Side chains at the interface of a minibinder and single-stranded DNA-binding protein

The starting design is an 88-residue minibinder that the modelling cannot place with any certainty on its target, single-stranded DNA-binding protein. All structures and binding outcomes here are computed rather than measured.

Target sequence: MAGVNKVMIIGHLGQDPELRTMQNGEGVCSMSVATSESWTDQAGNKVTRTEWHKIVMYRKLAEIAGKYLRKGSQVYIEGKLQTRKWTDQNGVERYVTEIIASSMNMLGGSNQNQAQNNAGKQNESQNNQVMTEEEAREARQVQNNFDDDIPF

Starting binder: DSLPLFRIDIDVYLDDDGGTVVFRDVDTKNIMVFDVKKEELENVDKKIRRVLRRARRNGYKPKIMKLEYVFNGKKIPVPPLEKIYEEQ

Modelled complex:
């Protein structure tokens, strides 16, 4: 019986995704996604901690990510951890742990901010209201995916 | 009651090595993408139903606005929507 290797994150891209094509013609996309936590410490100071996650995705998922995601995009990622070995230019062997994505949800917050300058007047008011409700709905869908995927 | 709609376009991309299911929320423009492994290709319809079932569980009424299956770049017949809407 194998164990469970499942990762779920919501975060923002730190830069545009890097889309490449492998020699067999299949796409591969890599990106860095930031997750942040904030709390108040015992001295009353606001503390923020940011973790950067390396995400790799393949095939059609990679093509869609490269097409739609950009720096600042908010994304939900499901996948698994995978550690690979590589040798740097000094000949030193190094290990990197990546999240190999199996699904993603593109959360519309960052794109909507830039696209909404005048689009809110041109689009139906439903778009603006639905986008707000859709952000809440999307977050609920993400939680439900987590609950369904990993029974404890 | 009048539950909020979850209006979606669904594209299913299949090839010999696996598949990908793309859900596009028509209203928010959000996109959900799921890989399907080669050994699970016969389960693509179940993946779609799971997304619809989750939407219902979260208080939404799902409505498929478009459903399209593509195999190796060519459109193929889709199952009837009644079978896709079936709850398990």
């Amino acid at each position: 019986m194998a164990g469970v290797n499942k990762v779920m994150i919501i975060g923002h891209l730190g830069q545009d995704p890097e889309l490449r094509t492998m020699q067999n013609g299949e796409g591969v996309c890599s990106m860095s996604v930031a997750t942040s936590e904030s709390w108040t410490d015992q001295a009353g100071n606001k503390v923020t901690r940011t973790e950067w996650h390396k995400i790799v995705m393949y095939r059609k998922l990679a093509e869609i990510a490269g097409k739609y995601l950009r720096k600042g995009s908010q994304v939900y990622i499901e996948g698994k951890l995978q550690t690979r070995k590589w040798t740097d230019q000094n000949g030193v062997e190094r290990y990197v742990t990546e999240i190999i994505a199996s699904s993603m949800n593109m959360l519309g917050g960052s794109n909507q901010n830039q696209a909404q300058n005048n689009a809110g007047k041109q689009n139906e008011s439903q778009n603006n209201q639905v986008m707000t409700e859709e952000e809440a709905r999307e977050a609920r869908q993400v939680q439900n995916n987590f609950d369904d995927d990993i029974p404890f | 009651d009048s539950l909020p709609l979850f209006r979606i376009d669904i594209d299913v991309y299949l090839d010999d090595d696996g598949g990908t299911v793309v859900f596009r929320d028509v209203d928010t423009k959000n996109i959900m993408v799921f890989d399907v492994k080669k050994e699970e290709l016969e389960n693509v319809d179940k993946k779609i139903r799971r997304v619809l079932r989750r939407a219902r569980r979260n208080g939404y009424k799902p409505k498929i606005m478009k459903l399209e299956y593509v195999f190796n770049g060519k459109k193929i017949p889709v199952p009837p929507l009644e079978k896709i809407y079936e709850e398990q």

Each variant adds one mutation to the parent sequence, meaning the best design so far, and is compared with it. Only improvements are carried forward.

R54Y replaces an arginine in the binder's first helix with tyrosine, and the predicted result is a setback. A flexible, positively charged side chain becomes a neutral aromatic one. Neither design has a reliable position on the target, so contacts cannot explain the difference. Arg54 stays.

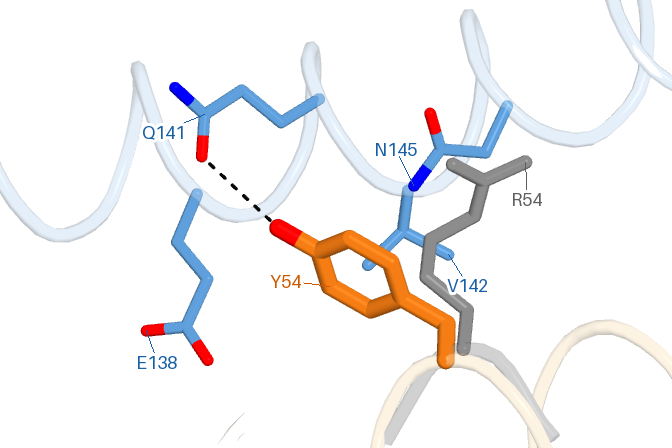
R54Y near target Glu138, Gln141, Val142 and Asn145, with the old binder laid onto the new pose, the old side chain in gray, the new one in orange and target residues in blue. In every panel, a dashed line is a polar contact in that particular model; the text follows the consensus of the predictions, so the two can differ.

With V33L, in the binder's third strand, the modelled hold on the target loosens. Leucine keeps the position hydrophobic but reaches farther than valine. The binder remains unsettled, so any harm from the extra bulk is only a guess.

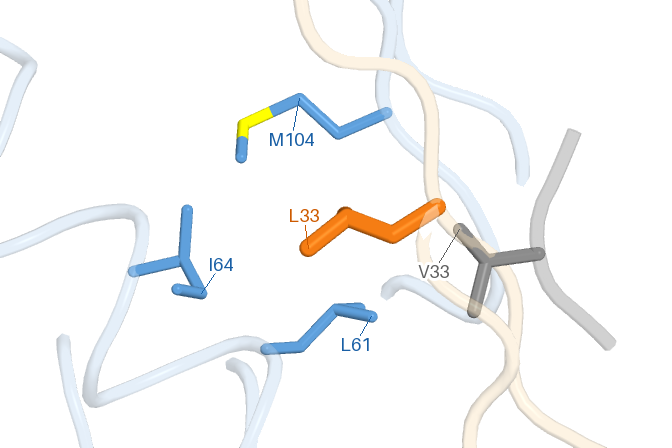
V33L with target Leu61, Ile64 and Met104.

Predicted binding by the V33A variant far surpasses that of the parent sequence. The binder now takes a definite position, with the backbone of Ala33 hydrogen bonding to target Ser103 and to the backbone of target Met104, as in a pair of neighbouring strands. Since leucine does worse than valine and alanine much better, a small side chain probably lets the strands approach closely enough to pair. V33A is carried forward.

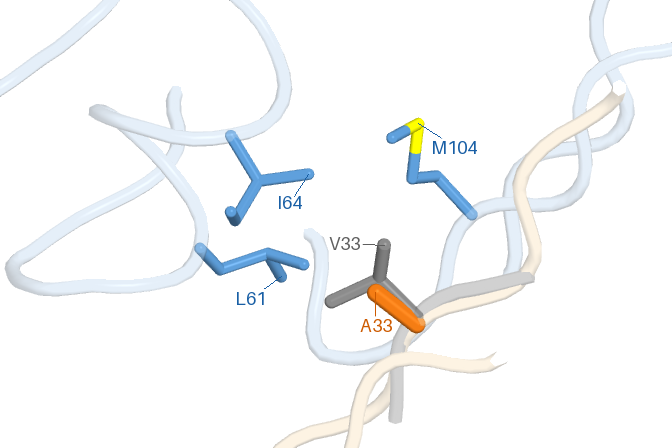
V33A with target Leu61, Ile64 and Met104.

With I31V, on the same strand, the binder is expected to bind more avidly. Ile31 rests against target Tyr68, Met104 and Met106. Valine, one carbon smaller, keeps the Tyr68 contact and the backbone hydrogen bond with Met106 but gives up packing against both methionines. Lost contacts do not explain a gain, though less bulk may again ease the fit. I31V joins the parent sequence.

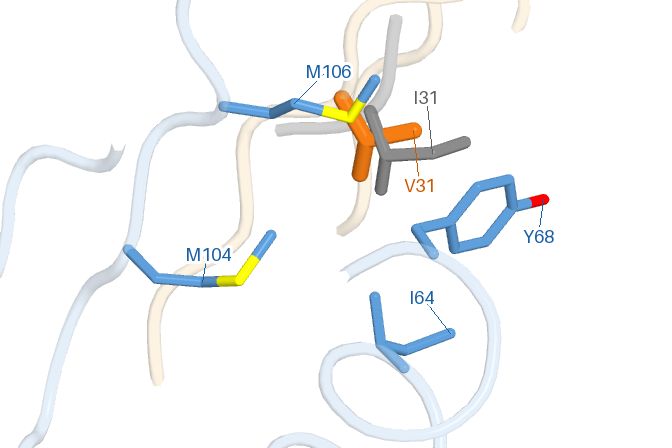
I31V among target Ile64, Tyr68, Met104 and Met106.

For V22L, in the binder's second strand, the computed verdict is an improvement. Both side chains touch Ile64 in a target helix, but with leucine the binder shifts and gains contacts elsewhere: its Val31 meets target Met106, its Ala33 meets Ile64, and its Arg54 meets Phe152. The longer hydrophobic side chain seems to seat the whole binder better. The parent sequence now carries V33A, I31V and V22L.

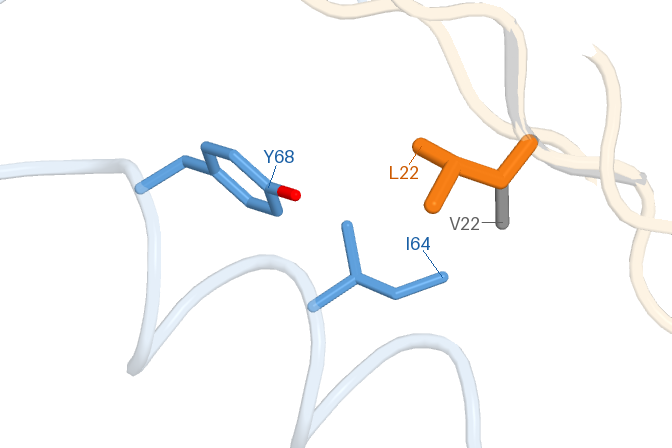
V22L beside target Ile64 and Tyr68, with the old binder laid onto the new pose.

With K29M, in the third strand, the binder's predicted grip weakens sharply. Lys29 only grazes target Met106, while methionine finds no lasting partner and the binder moves. So faint a contact hardly accounts for so large a loss. The lysine's charge may matter in a way that direct contacts do not reveal.

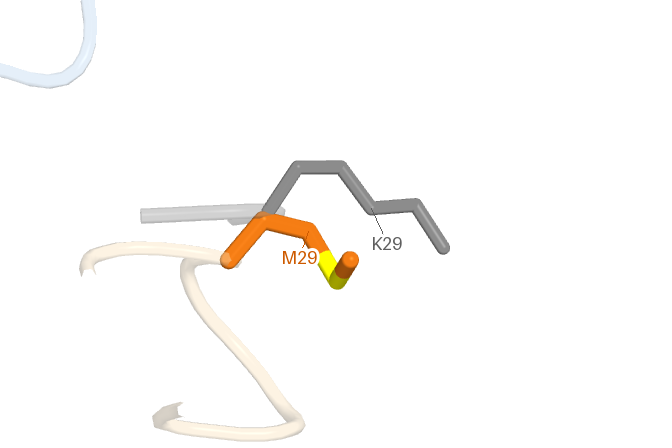
K29M, with no target residue near enough to be drawn.

Modelled binding by the R24W variant falls far behind that of the parent sequence. Arg24, in the binder's second strand, lies against target Tyr68, and with tryptophan the binder has no dependable placement. Arginine can bend to fit along an aromatic ring, whereas a rigid double ring may be too awkward here.

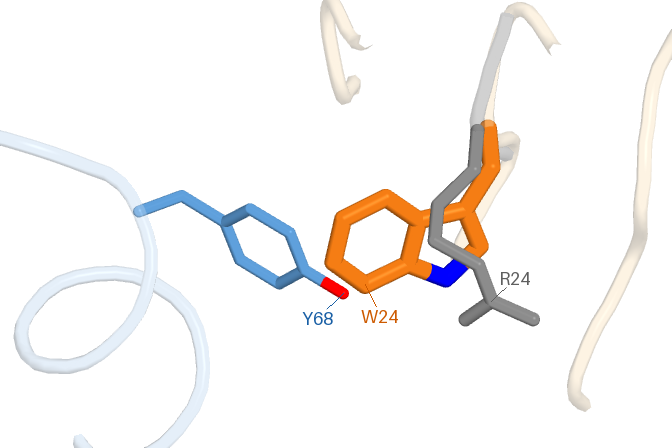
R24W beside target Tyr68, with the variant laid onto the earlier design's pose.

With D35K, the prediction is for much less avid binding. Asp35, in the binder's third strand, touches target Leu61 and shares a backbone hydrogen bond with Ser102. Lysine leaves the arrangement of the complex uncertain. This part of the target carries Arg59 and Lys60, so turning a negative charge positive plausibly introduces repulsion.

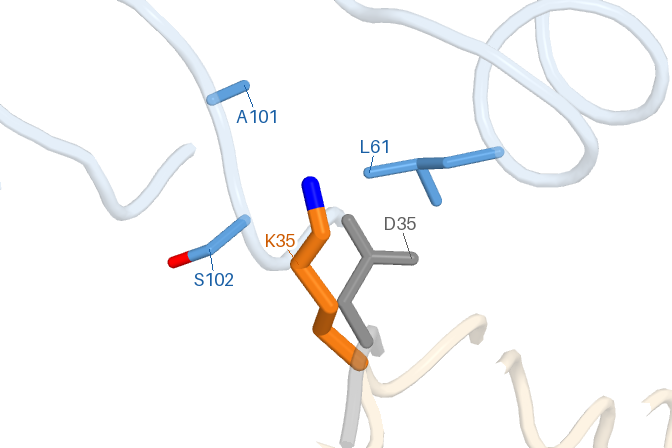
D35K near target Leu61, Ala101 and Ser102, with the variant laid onto the earlier design's pose.

F34I, one residue back along that strand, is a large predicted setback. Isoleucine touches target Ser103 just as phenylalanine does, but the binder slides. Its Ala33 gains packing with target Met104, and its Asp35 trades Leu61 for packing with Ser102 and a salt bridge to Arg59. Meanwhile binder Arg24 and Val31 both leave target Tyr68. The new contacts apparently cannot replace those lost along the target helix.

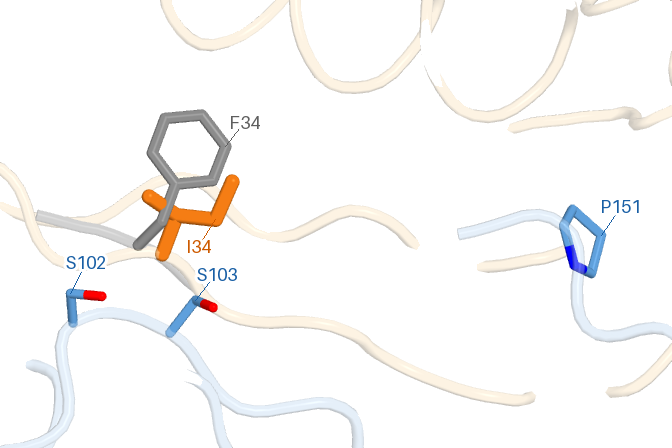
F34I with target Ser102, Ser103 and Pro151.

With M32T, also in the third strand, the computed hold slackens. Met32 lies against target Asn105 and Phe152. Threonine keeps the Asn105 contact and adds a hydrogen bond to it, but no longer reaches Phe152, and binder Arg54 loses that ring too as the pose shifts. Methionine's long, nonpolar reach appears to be worth more than the added bond.

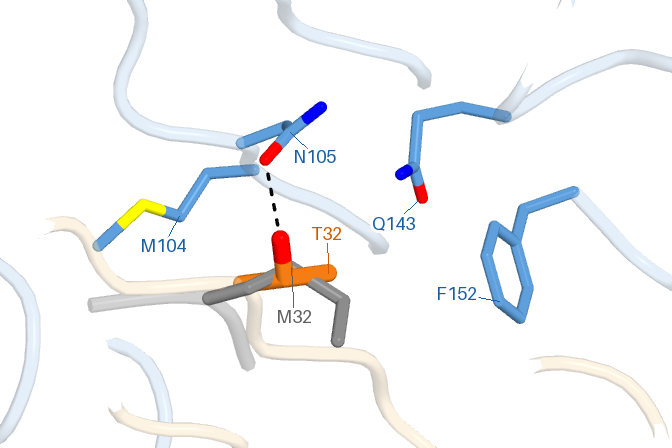
M32T with target Met104, Asn105, Gln143 and Phe152.

The Y13T variant trails the parent sequence by a wide margin in predicted binding. Tyr13, in the binder's first strand, leans on target Lys60, and with threonine no clear binding mode emerges. An aromatic ring offers a broad surface for lysine's hydrocarbon stem, which a short side chain probably cannot supply.

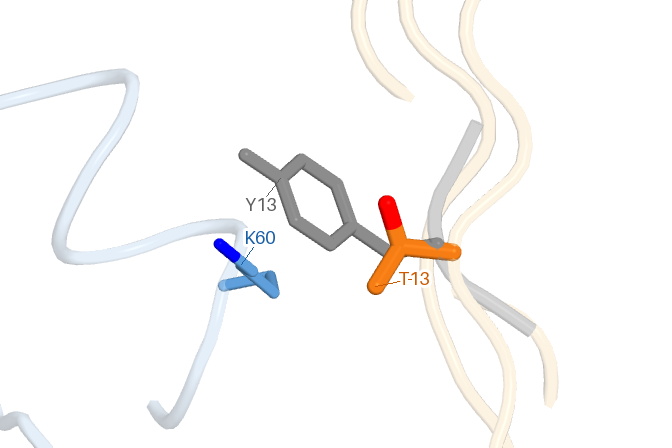
Y13T beside target Lys60.

With D35W, the modelling suggests a less avid binder. Tryptophan keeps the backbone hydrogen bond with target Ser102 but rests on Arg59 instead of Leu61. The binder shifts, and its Met32 and Arg54 both lose target Phe152. The penalty is milder than with lysine, consistent with a site that prefers a negative charge and copes better with neutral bulk than with a positive one.

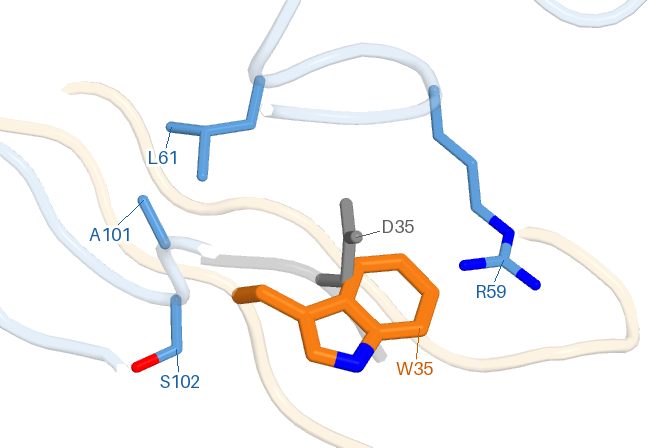
D35W with target Arg59, Leu61, Ala101 and Ser102.

For D15E, in the binder's first strand, the prediction is a step backward. Both aspartate and glutamate form a salt bridge with target Arg59, but the binder sits differently in the variant. Keeping the bridge with a longer side chain may come at the expense of the fit elsewhere.

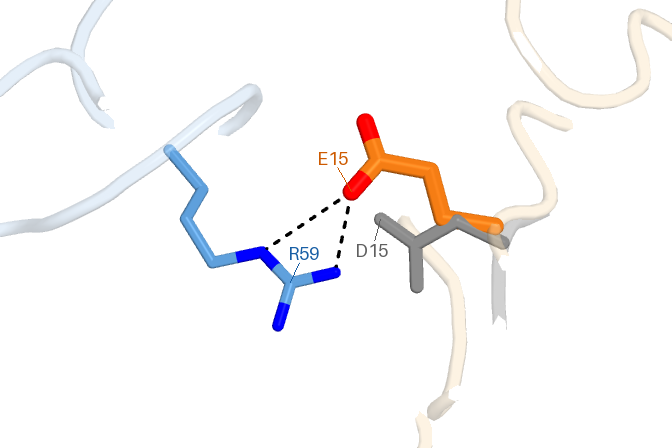
D15E beside target Arg59, with the old binder laid onto the new pose.

With N58L, in the binder's first helix, the modelled hold is essentially unchanged. Neither asparagine nor leucine makes a persistent contact with the target. The pose shifts and binder Met32 loses target Phe152, which suggests that this contact alone is not decisive. With no clear gain, the parent sequence keeps Asn58.

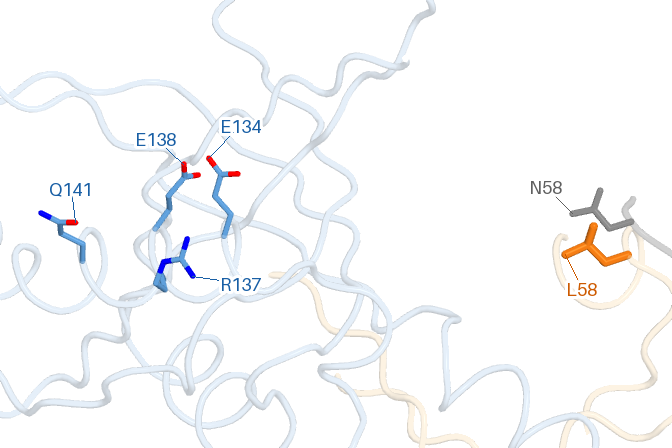
N58L with target Glu134, Arg137, Glu138 and Gln141.

Computed binding by the L22Y variant is far weaker than that of the parent sequence. Leu22 nestles against target Ile64, whereas tyrosine leaves the binder without a convincing position. Taken with valine, this suggests a narrow preference: leucine fills the space better than the smaller residue, while a ring with a polar tip is too large or the wrong shape.

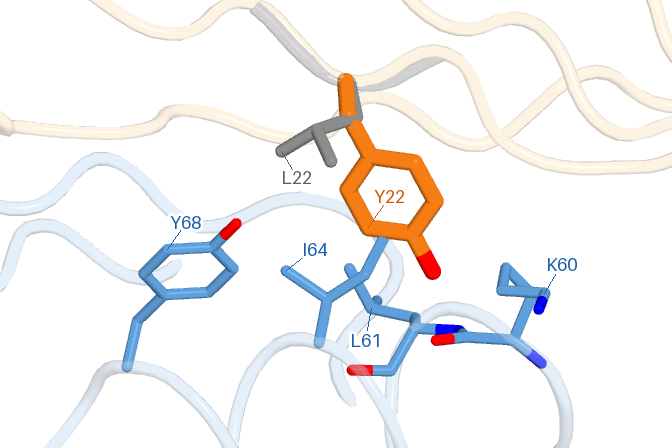
L22Y near target Lys60, Leu61, Ile64 and Tyr68, with the variant laid onto the earlier design's pose.

With T20W, in the second strand, the binder is expected to bind far less avidly. Thr20 touches target Lys60, and with tryptophan the complex is no longer well defined. Binder Tyr13 already lies against that lysine, so there may be no room for another large ring.

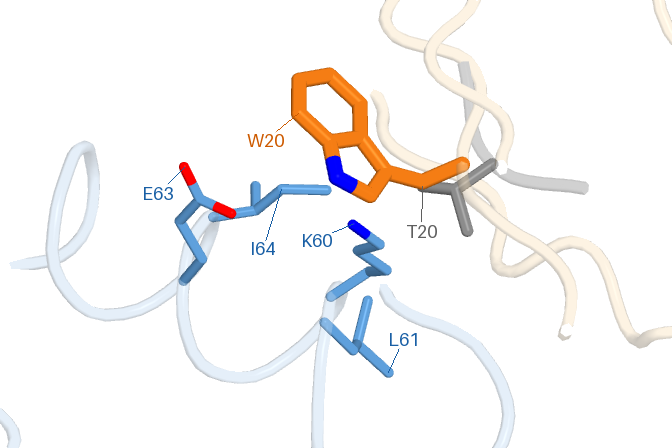
T20W with target Lys60, Leu61, Glu63 and Ile64.

The best design overall combines V22L, I31V and V33A. Its interface is modelled with confidence, and its predicted binding is far better than that of the starting design.

Final binder: DSLPLFRIDIDVYLDDDGGTVLFRDVDTKNVMAFDVKKEELENVDKKIRRVLRRARRNGYKPKIMKLEYVFNGKKIPVPPLEKIYEEQ

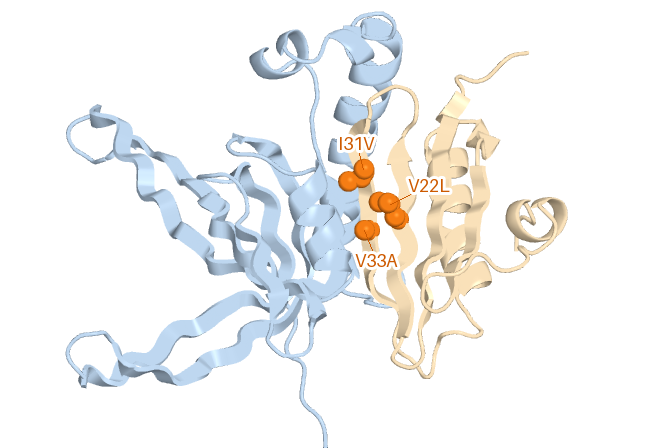
The whole final complex, with the target in pale blue, the binder in pale orange and the side chains that differ from the start as orange spheres.

Against this target, the predictions favor a binder that pairs one of its strands with a target strand. Binder Val31, Ala33 and Asp35 form backbone hydrogen bonds with target Met106, Met104 and Ser102, respectively. Compact side chains suit this stretch, above all alanine at 33, along with valine at 31, which in the final complex touches target Tyr68, Met104 and Met106. The intervening positions do better with larger residues: methionine at 32 against target Asn105 and Phe152, and phenylalanine at 34 against Ser103.

Along the target helix, the predictions favor leucine at binder position 22 for Ile64, arginine at 24 for Tyr68, and an aromatic Tyr13 with a small Thr20 for Lys60. Short acidic side chains suit the region around target Arg59, which forms salt bridges with binder Asp15 and Asp17, although the latter also sits near the like charge of target Glu26. From the binder's helix, Arg50 meets target Asp149 and Ile150, while Arg54 lies against Phe152 and hydrogen bonds to its backbone.

The changes the predictions disfavor are large rings at binder positions 20, 22, 24 and 35, extra bulk at 33, a positive charge at 35, a longer acid at 15, and smaller branched residues at 13, 32 and 34. They also strongly prefer lysine to methionine at 29, for reasons the contacts leave open.